A helical minibinder on an Apple domain of coagulation factor XI

The surface covered by this binder lay on an Apple domain of human coagulation factor XI. It consisted mostly of beta strands, with hydrophobic side chains scattered among charged ones and short stretches of loop alongside.

The target sequence was: CHSSFYHDTDFLGEELDIVAAKSHEACQKLCTNAVRCQFFTYTPAQASCNEGKGKCYLKLSSNGSPTKILHGRGGISGYTLRLC

The 79-residue minibinder began as: SNLTINQIIFFFVHILQELLFQGVADQDIEQYIQDMEQFAQENQQQGRMTDQDVQDVRDIAEYGRERLRRRRRRRRAAQ

Predicted structure:
Amino acid sequence: CHSSFYHDTDFLGEELDIVAAKSHEACQKLCTNAVRCQFFTYTPAQASCNEGKGKCYLKLSSNGSPTKILHGRGGISGYTLRLC
Amino acid sequence: SNLTINQIIFFFVHILQELLFQGVADQDIEQYIQDMEQFAQENQQQGRMTDQDVQDVRDIAEYGRERLRRRRRRRRAAQ
């Protein structure tokens, strides 16, 4: 069970959906509620973009793990809670 | 107004993901990947990117190409 948030970390994988979210916690909830979502990356709102909401990148892979992890390039990543 | 190298790499990874999700034509995604690689090569030669910056761009490029290969395999399997 991976309930932690990984700051300044981008989990790469197959693209399921990109949706607006108010926070990285909301992004994790969206991933948890989406049956195919295995992990996510949240990017905070840019000024004057997306009505002040960040972007929630919902993702999956063949084995449930990111295919590549980038550190230091922004974003907050985590896993679905469905497997908890 | 001016983007840092770190911000540019942030945009490389996220714009690439958006292009893949929206189903942009494979050749346009490949062109974007080539543009990322050229940017990294030029800025490495000019000393503006660290070895880690260049490696991250290479990793993003390989990720994008693997996503394109997977899409092509799925299209062939559906025929």
């Amino acid at each position: 069970c991976h309930s932690s948030f990984y700051h300044d970390t981008d989990f790469l994988g197959e693209e399921l959906d990109i949706v607006a979210a108010k926070s990285h916690e909301a992004c994790q909830k969206l991933c948890t509620n989406a049956v195919r979502c295995q992990f996510f990356t949240y990017t905070p709102a840019q000024a004057s973009c997306n009505e002040g909401k960040g972007k929630c990148y919902l993702k999956l892979s063949s084995n449930g793990s990111p295919t590549k992890i980038l550190h230091g390039r922004g974003g907050i990543s985590g896993y679905t809670l469905r497997l908890c | 107004s001016n983007l840092t190298i770190n911000q540019i790499i942030f945009f490389f990874v996220h714009i690439l993901q958006e292009l893949l999700f929206q189903g942009v034509a494979d050749q346009d995604i490949e062109q974007y990947i080539q543009d990322m690689e050229q940017f990294a090569q030029e800025n490495q030669q000019q000393g503006r990117m660290t070895d880690q910056d260049v490696q991250d761009v290479r990793d993003i490029a390989e990720y994008g190409r693997e996503r394109l290969r997977r899409r092509r395999r799925r299209r062939r399997a559906a025929q």

All structures and outcomes here came from computation, and no affinity was measured.

The binder met the target with its first and third helices. Each mutant carried substitutions in the binder and was compared with the parent sequence, meaning the best design up to that point.

The first mutant changed glutamine 52 to glutamate and arginine 74 to lysine. Gln52 had grazed the target's Arg73, and Arg74 had formed a salt bridge with the target's Glu14. The predicted grip was greatly loosened. Both new residues kept those interactions, and although the binder's Val13 lost contact with the target's Leu12, the contacts did not explain so large a drop.

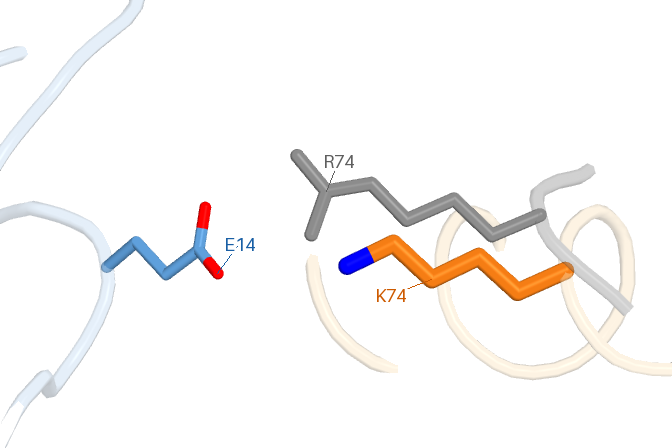
Arginine 74 to lysine beside the target's Glu14, with the old side chain in gray, the new one in orange and the target's residues in blue. The close-ups each come from a single predicted structure, whose polar contacts are dashed; the description keeps to bonds found in a majority of the models.

Next came glutamine 52 to histidine, at the same position on the fringe of the target's Arg73. The modelled association was about on par with the parent sequence, which was retained. His52 brushed the target's His71 and Arg73, probably too lightly to matter.

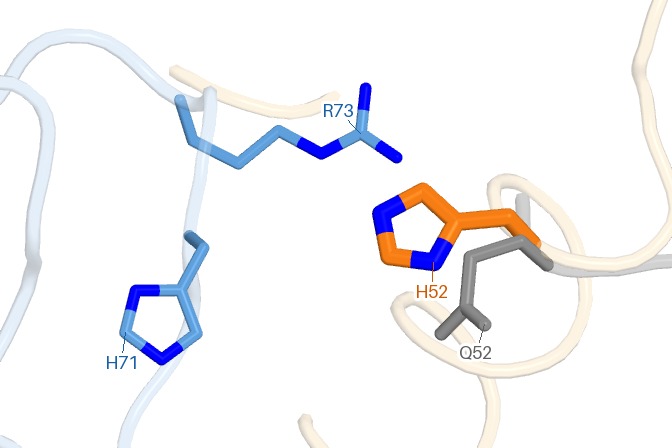
Glutamine 52 to histidine, with the target's His71 and Arg73.

In the first helix, phenylalanine 10 to tyrosine added a hydroxyl to a ring that had rested on the target's Thr43. Predicted binding was sharply diminished. Tyr10 kept that contact and gained a hydrogen bond to the target's Gln46, while the binder's Val13 left the target's Leu12. Accommodating the hydroxyl may have cost more than the bond returned.

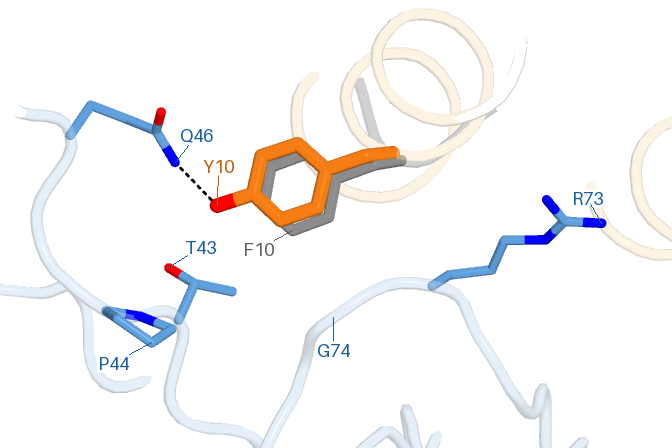
Phenylalanine 10 to tyrosine, with the target's Thr43, Gln46 and Arg73.

Another mutant paired isoleucine 9 to aspartate with tyrosine 63 to leucine. Ile9 had leaned on the target's Arg73. Tyr63 had covered the target's Leu12 and Gly13, hydrogen bonding to the Gly13 backbone and to Glu15. The computed grip was much weaker, and the binder could not be placed reliably. Losing either the hydrophobic contact or the tyrosine's ring and hydroxyl could have been responsible.

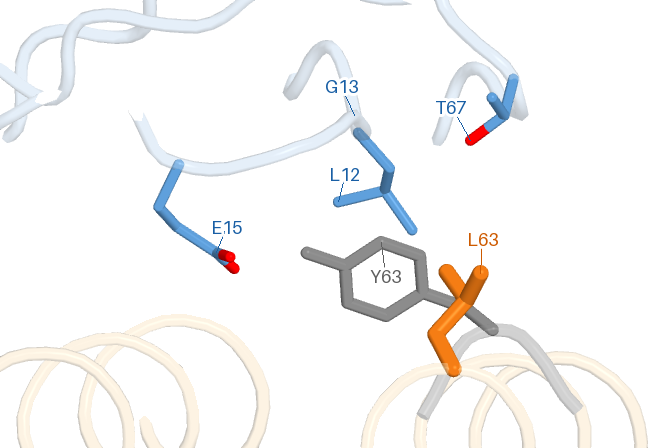
Tyrosine 63 to leucine, with the target's Leu12, Gly13, Glu15 and Thr67.

Histidine 14 to tyrosine enlarged a residue that had hydrogen bonded to the target's Asp10 and lain against its Thr43 and Tyr57. Association was predicted to be less favorable than for the parent sequence. Tyr14 kept those partners and reached the target's Thr41, but the binder's Val13 lost the target's Leu12 and Leu70, and the binder's Arg74 lost its salt bridge. In these surroundings, the larger ring may have shifted the helix.

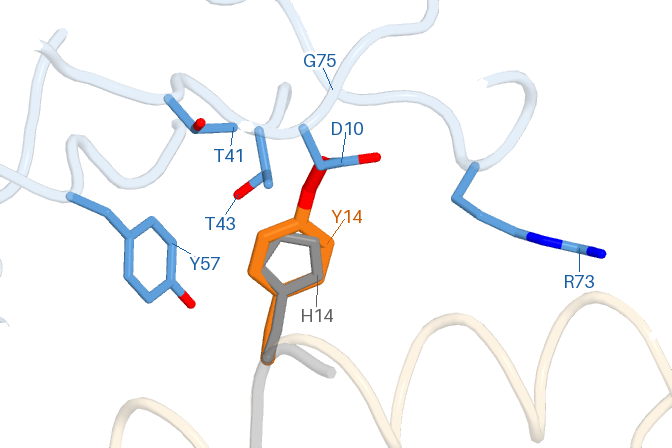
Histidine 14 to tyrosine, with the target's Asp10, Thr41, Thr43 and Tyr57.

Phenylalanine 21 to lysine replaced a ring lying along the target strand from Glu15 to Ile18. Modelled binding was diminished. Lys21 followed the same stretch and added a salt bridge to the target's Asp17, suggesting that an exposed charge pair was a poor exchange for a broad aromatic face.

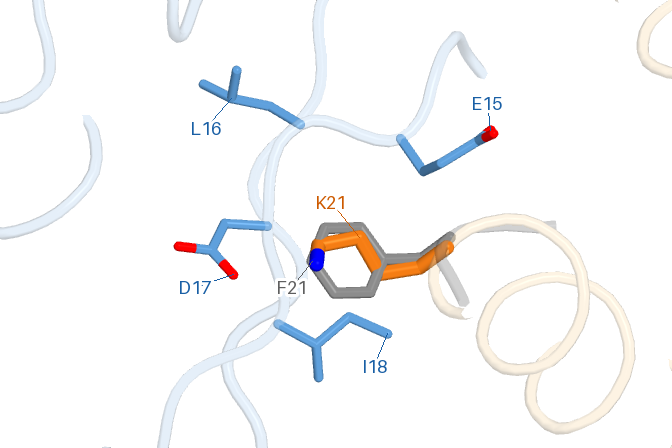
Phenylalanine 21 to lysine, with the target's Glu15, Leu16, Asp17 and Ile18.

The next mutant combined phenylalanine 10 to valine, histidine 14 to tyrosine, glutamine 38 to arginine and glutamine 52 to histidine. On the target, Phe10 had touched Thr43, His14 had met Asp10, Thr43 and Tyr57, and Gln52 had skimmed Arg73. Gln38, in the second helix, had no steady partner. The predicted grip was tightened, and this became the parent sequence.

Val10 now rested on the target's Arg73, Tyr14 again added the target's Thr41, and His52 hydrogen bonded to the backbone of the target's His71. Arg38 stayed out of the interface, while the binder's Glu62 gained a salt bridge to the target's Lys68. Tyr14 alone had hurt and His52 alone had been neutral, so context mattered. Perhaps a smaller residue one helical turn away made room for the tyrosine, but no single substitution could take the credit.

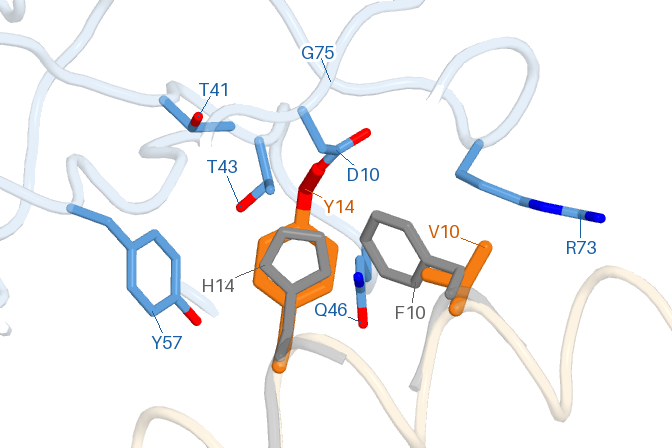
Histidine 14 to tyrosine and phenylalanine 10 to valine, with the target's Asp10, Thr41, Thr43, Tyr57 and Arg73.

Glutamate 18 to aspartate shortened a side chain that had touched the target's Ile18, paired with its Lys55 and hydrogen bonded to its Tyr57. The computed association roughly matched that of the parent sequence, which stayed. Asp18 gave up the isoleucine but kept both polar interactions, apparently the more important part of the job.

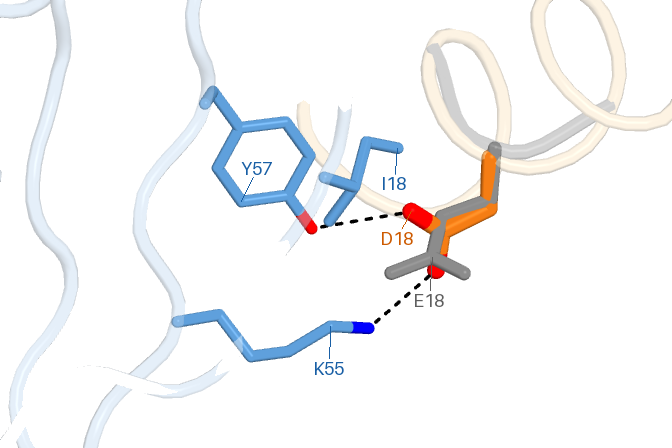
Glutamate 18 to aspartate, with the target's Ile18, Lys55 and Tyr57.

Valine 10 to serine, valine 13 to tryptophan, histidine 52 to aspartate and glutamate 62 to valine came together. The old residues had engaged the target's Arg73, Leu70, His71 and Lys68, respectively. Predicted binding fell steeply, and no dependable bound arrangement emerged. Tryptophan may have been too bulky, although any of the other substitutions could have contributed.

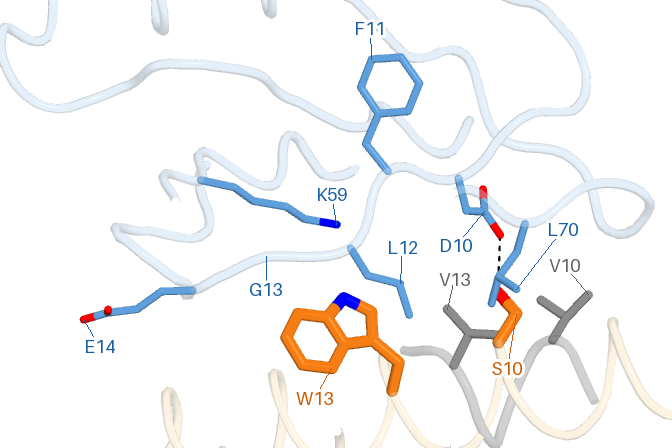
Valine 13 to tryptophan and valine 10 to serine, with target residues including Asp10, Leu12, Lys59 and Leu70.

Histidine 52 to tyrosine altered the residue bonded to the backbone of the target's His71. The modelled grip was loosened. Tyr52 kept that hydrogen bond, but the binder's Asp59 lost its salt bridge to the target's Lys68. The longer side chain may have nudged the third helix.

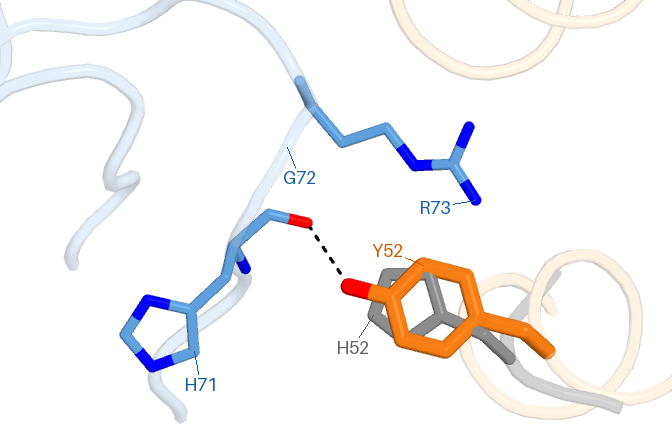
Histidine 52 to tyrosine, with the target's His71, Gly72 and Arg73.

Phenylalanine 11 to isoleucine came with arginine 73 to alanine, this being the binder's own Arg73. Neither old residue had steady contact with the target. The predicted association was slightly favored, and the mutant became the parent sequence. The new residues also lacked steady contacts, though the binder's Val13 regained the target's Leu12, so the benefit was presumably indirect.

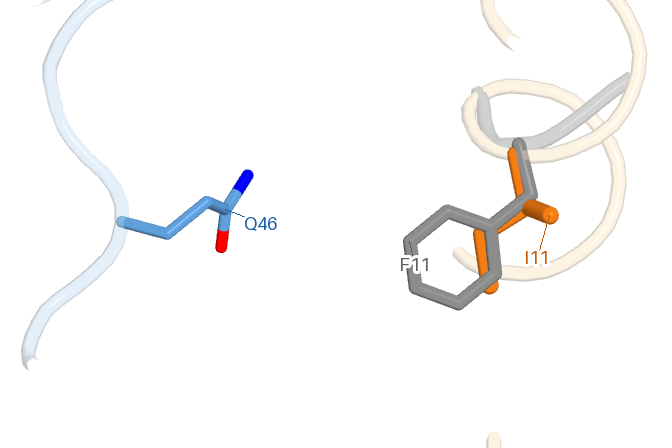
Phenylalanine 11 to isoleucine, with the target's Gln46.

Then came valine 13 to isoleucine, glutamate 18 to aspartate, phenylalanine 21 to arginine and aspartate 56 to threonine. Val13 had touched the target's Leu12 and Leu70; Glu18 its Ile18, Lys55 and Tyr57; Phe21 its Glu15 to Ile18 strand; and Asp56 its Leu70 and Arg73. Computed binding was greatly diminished. Arg21 paired with the target's Asp17 but covered less of the strand, Asp18 lost its polar partners, and Thr56 offered the target's Arg73 a hydrogen bond in place of a salt bridge. These losses probably added up.

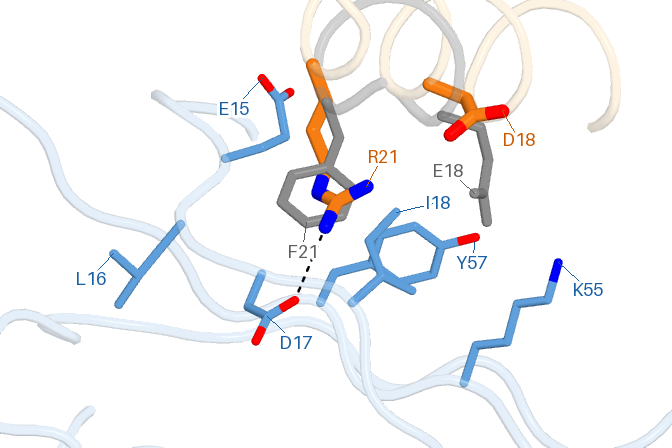
Phenylalanine 21 to arginine and glutamate 18 to aspartate, with the target's Glu15 to Ile18, Lys55 and Tyr57.

Valine 13 to isoleucine was then made alone, at the contact with the target's Leu12 and Leu70. The predicted grip was slightly tightened, giving a new parent sequence. Ile13 kept the target's Leu70 and exchanged Leu12 for Arg73, its extra carbon perhaps filling the space a little better. The preceding drop therefore seemed to stem from the other substitutions or from the combination.

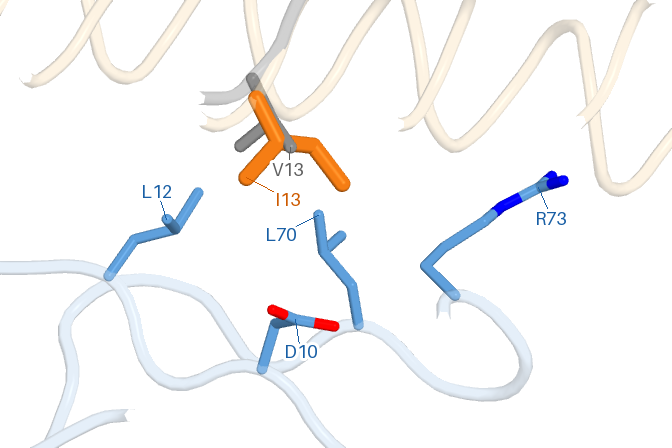
Valine 13 to isoleucine, with the target's Asp10, Leu12, Leu70 and Arg73.

Another mutant carried isoleucine 9 to glutamate, leucine 20 to arginine, aspartate 59 to tyrosine and tyrosine 63 to glutamine. Ile9 had met the target's Arg73, Leu20 its Glu15, Asp59 its Lys68, and Tyr63 its Leu12 and Gly13. The modelled association was strongly disfavored, and the binder's position was uncertain. Charges that looked complementary evidently did not make up for what was removed. Ile9 and Tyr63 had again been replaced together, so their roles could not be separated.

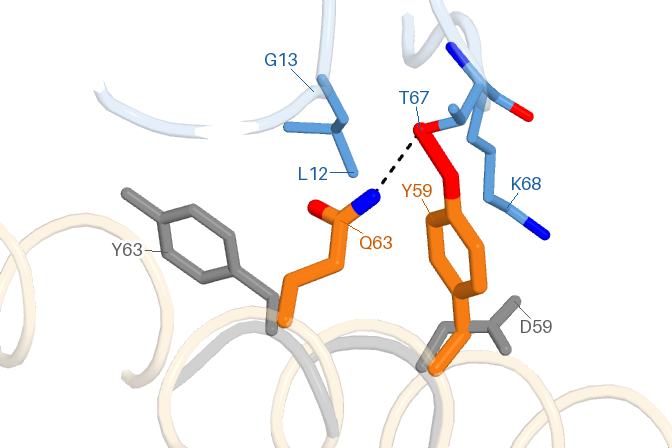
Tyrosine 63 to glutamine and aspartate 59 to tyrosine, with the old binder laid onto the new pose beside the target's Leu12, Gly13, Thr67 and Lys68.

Asparagine 6 to threonine was combined with isoleucine 13 to methionine, phenylalanine 21 to arginine and histidine 52 to tyrosine. Asn6 had bonded to the target's Arg73 and His52 to its His71, while Ile13 had touched its Leu70 and Arg73, and Phe21 its Glu15 to Ile18 strand. Predicted binding was much reduced. Thr6 and Tyr52 kept the hydrogen bonds, and Met13 reached the target's Asp10, Leu12 and Leu70. However, Arg21 covered less of the strand, and the binder's Glu18 lost the target's Lys55. Replacing Phe21 or His52 alone had already hurt, making both plausible contributors.

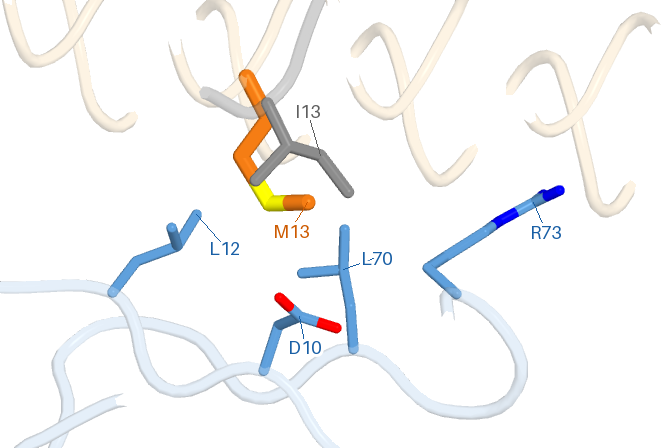
Isoleucine 13 to methionine, with the target's Asp10, Leu12, Leu70 and Arg73.

Isoleucine 15 to glycine, glutamate 18 to aspartate, leucine 20 to phenylalanine and phenylalanine 39 to tyrosine followed. Glu18 had engaged the target's Ile18, Lys55 and Tyr57, and Leu20 its Glu15; the others had no steady partners. The computed grip stayed about as it was, and the parent sequence was kept. Asp18 held its salt bridge and hydrogen bond, Phe20 only grazed the target's Glu15, and Gly15 and Tyr39 remained outside the interface. The important interactions had apparently survived.

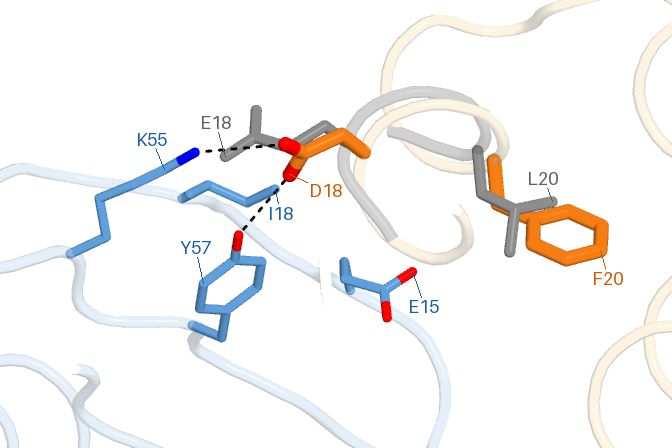
Glutamate 18 to aspartate and leucine 20 to phenylalanine, with the target's Glu15, Ile18, Lys55 and Tyr57.

A further mutant changed glutamine 27 to alanine, aspartate 51 to glutamate, isoleucine 60 to leucine and glutamate 62 to aspartate. Only Ile60 and Glu62 had steady partners, the target's Leu70 and Lys68 respectively. The predicted association was about level with the parent sequence, which again stayed. Leu60 kept the hydrophobic contact and Asp62 the salt bridge, probably because their chemistry was conserved.

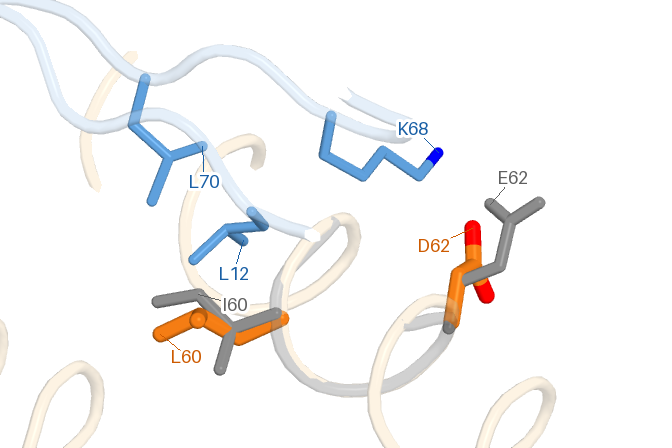
Isoleucine 60 to leucine and glutamate 62 to aspartate, with the target's Leu12, Lys68 and Leu70.

The best design overall was thus the one produced by the lone substitution of valine 13 to isoleucine. It differed from the start in carrying Val10, Ile11, Ile13, Tyr14, Arg38, His52 and Ala73. Its predicted binding was far better than the starting design's, and its interface was modelled with confidence.

Its sequence was: SNLTINQIIVIFIYILQELLFQGVADQDIEQYIQDMERFAQENQQQGRMTDHDVQDVRDIAEYGRERLRRRRARRRAAQ

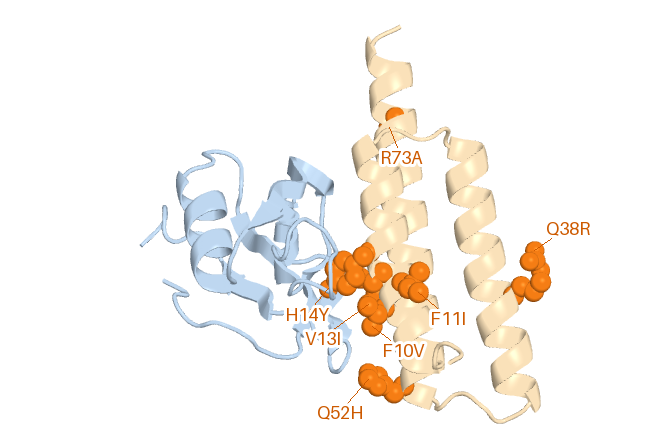
The whole final complex, with the target in pale blue, the binder in pale orange and side chains that differ from the start as orange spheres.

Taken together, the predictions favored a first helix with aliphatic side chains at binder positions 9, 10 and 13, against the target's Arg73 and Leu70. Tyrosine at 14 suited the target's Asp10, Thr41, Thr43 and Tyr57, but only alongside other substitutions that included valine at 10. Position 18 accepted either acid when it reached the target's Lys55 and Tyr57, and position 21 did best with phenylalanine along the target's Glu15 to Ile18 strand.

On the third helix, the favored design had histidine at 52 for the target's His71 backbone, acids at 53 and 56 for its Arg73 and at 59 and 62 for its Lys68, an aliphatic residue at 60 for its Leu70, tyrosine at 63 over its Leu12 and Gly13, and arginine at 67 for its Glu15, though most of these were never tested alone. The predictions argued against tyrosine at binder positions 10 or 52, a positive charge in place of Phe21, and replacing Ile9 and Tyr63 together.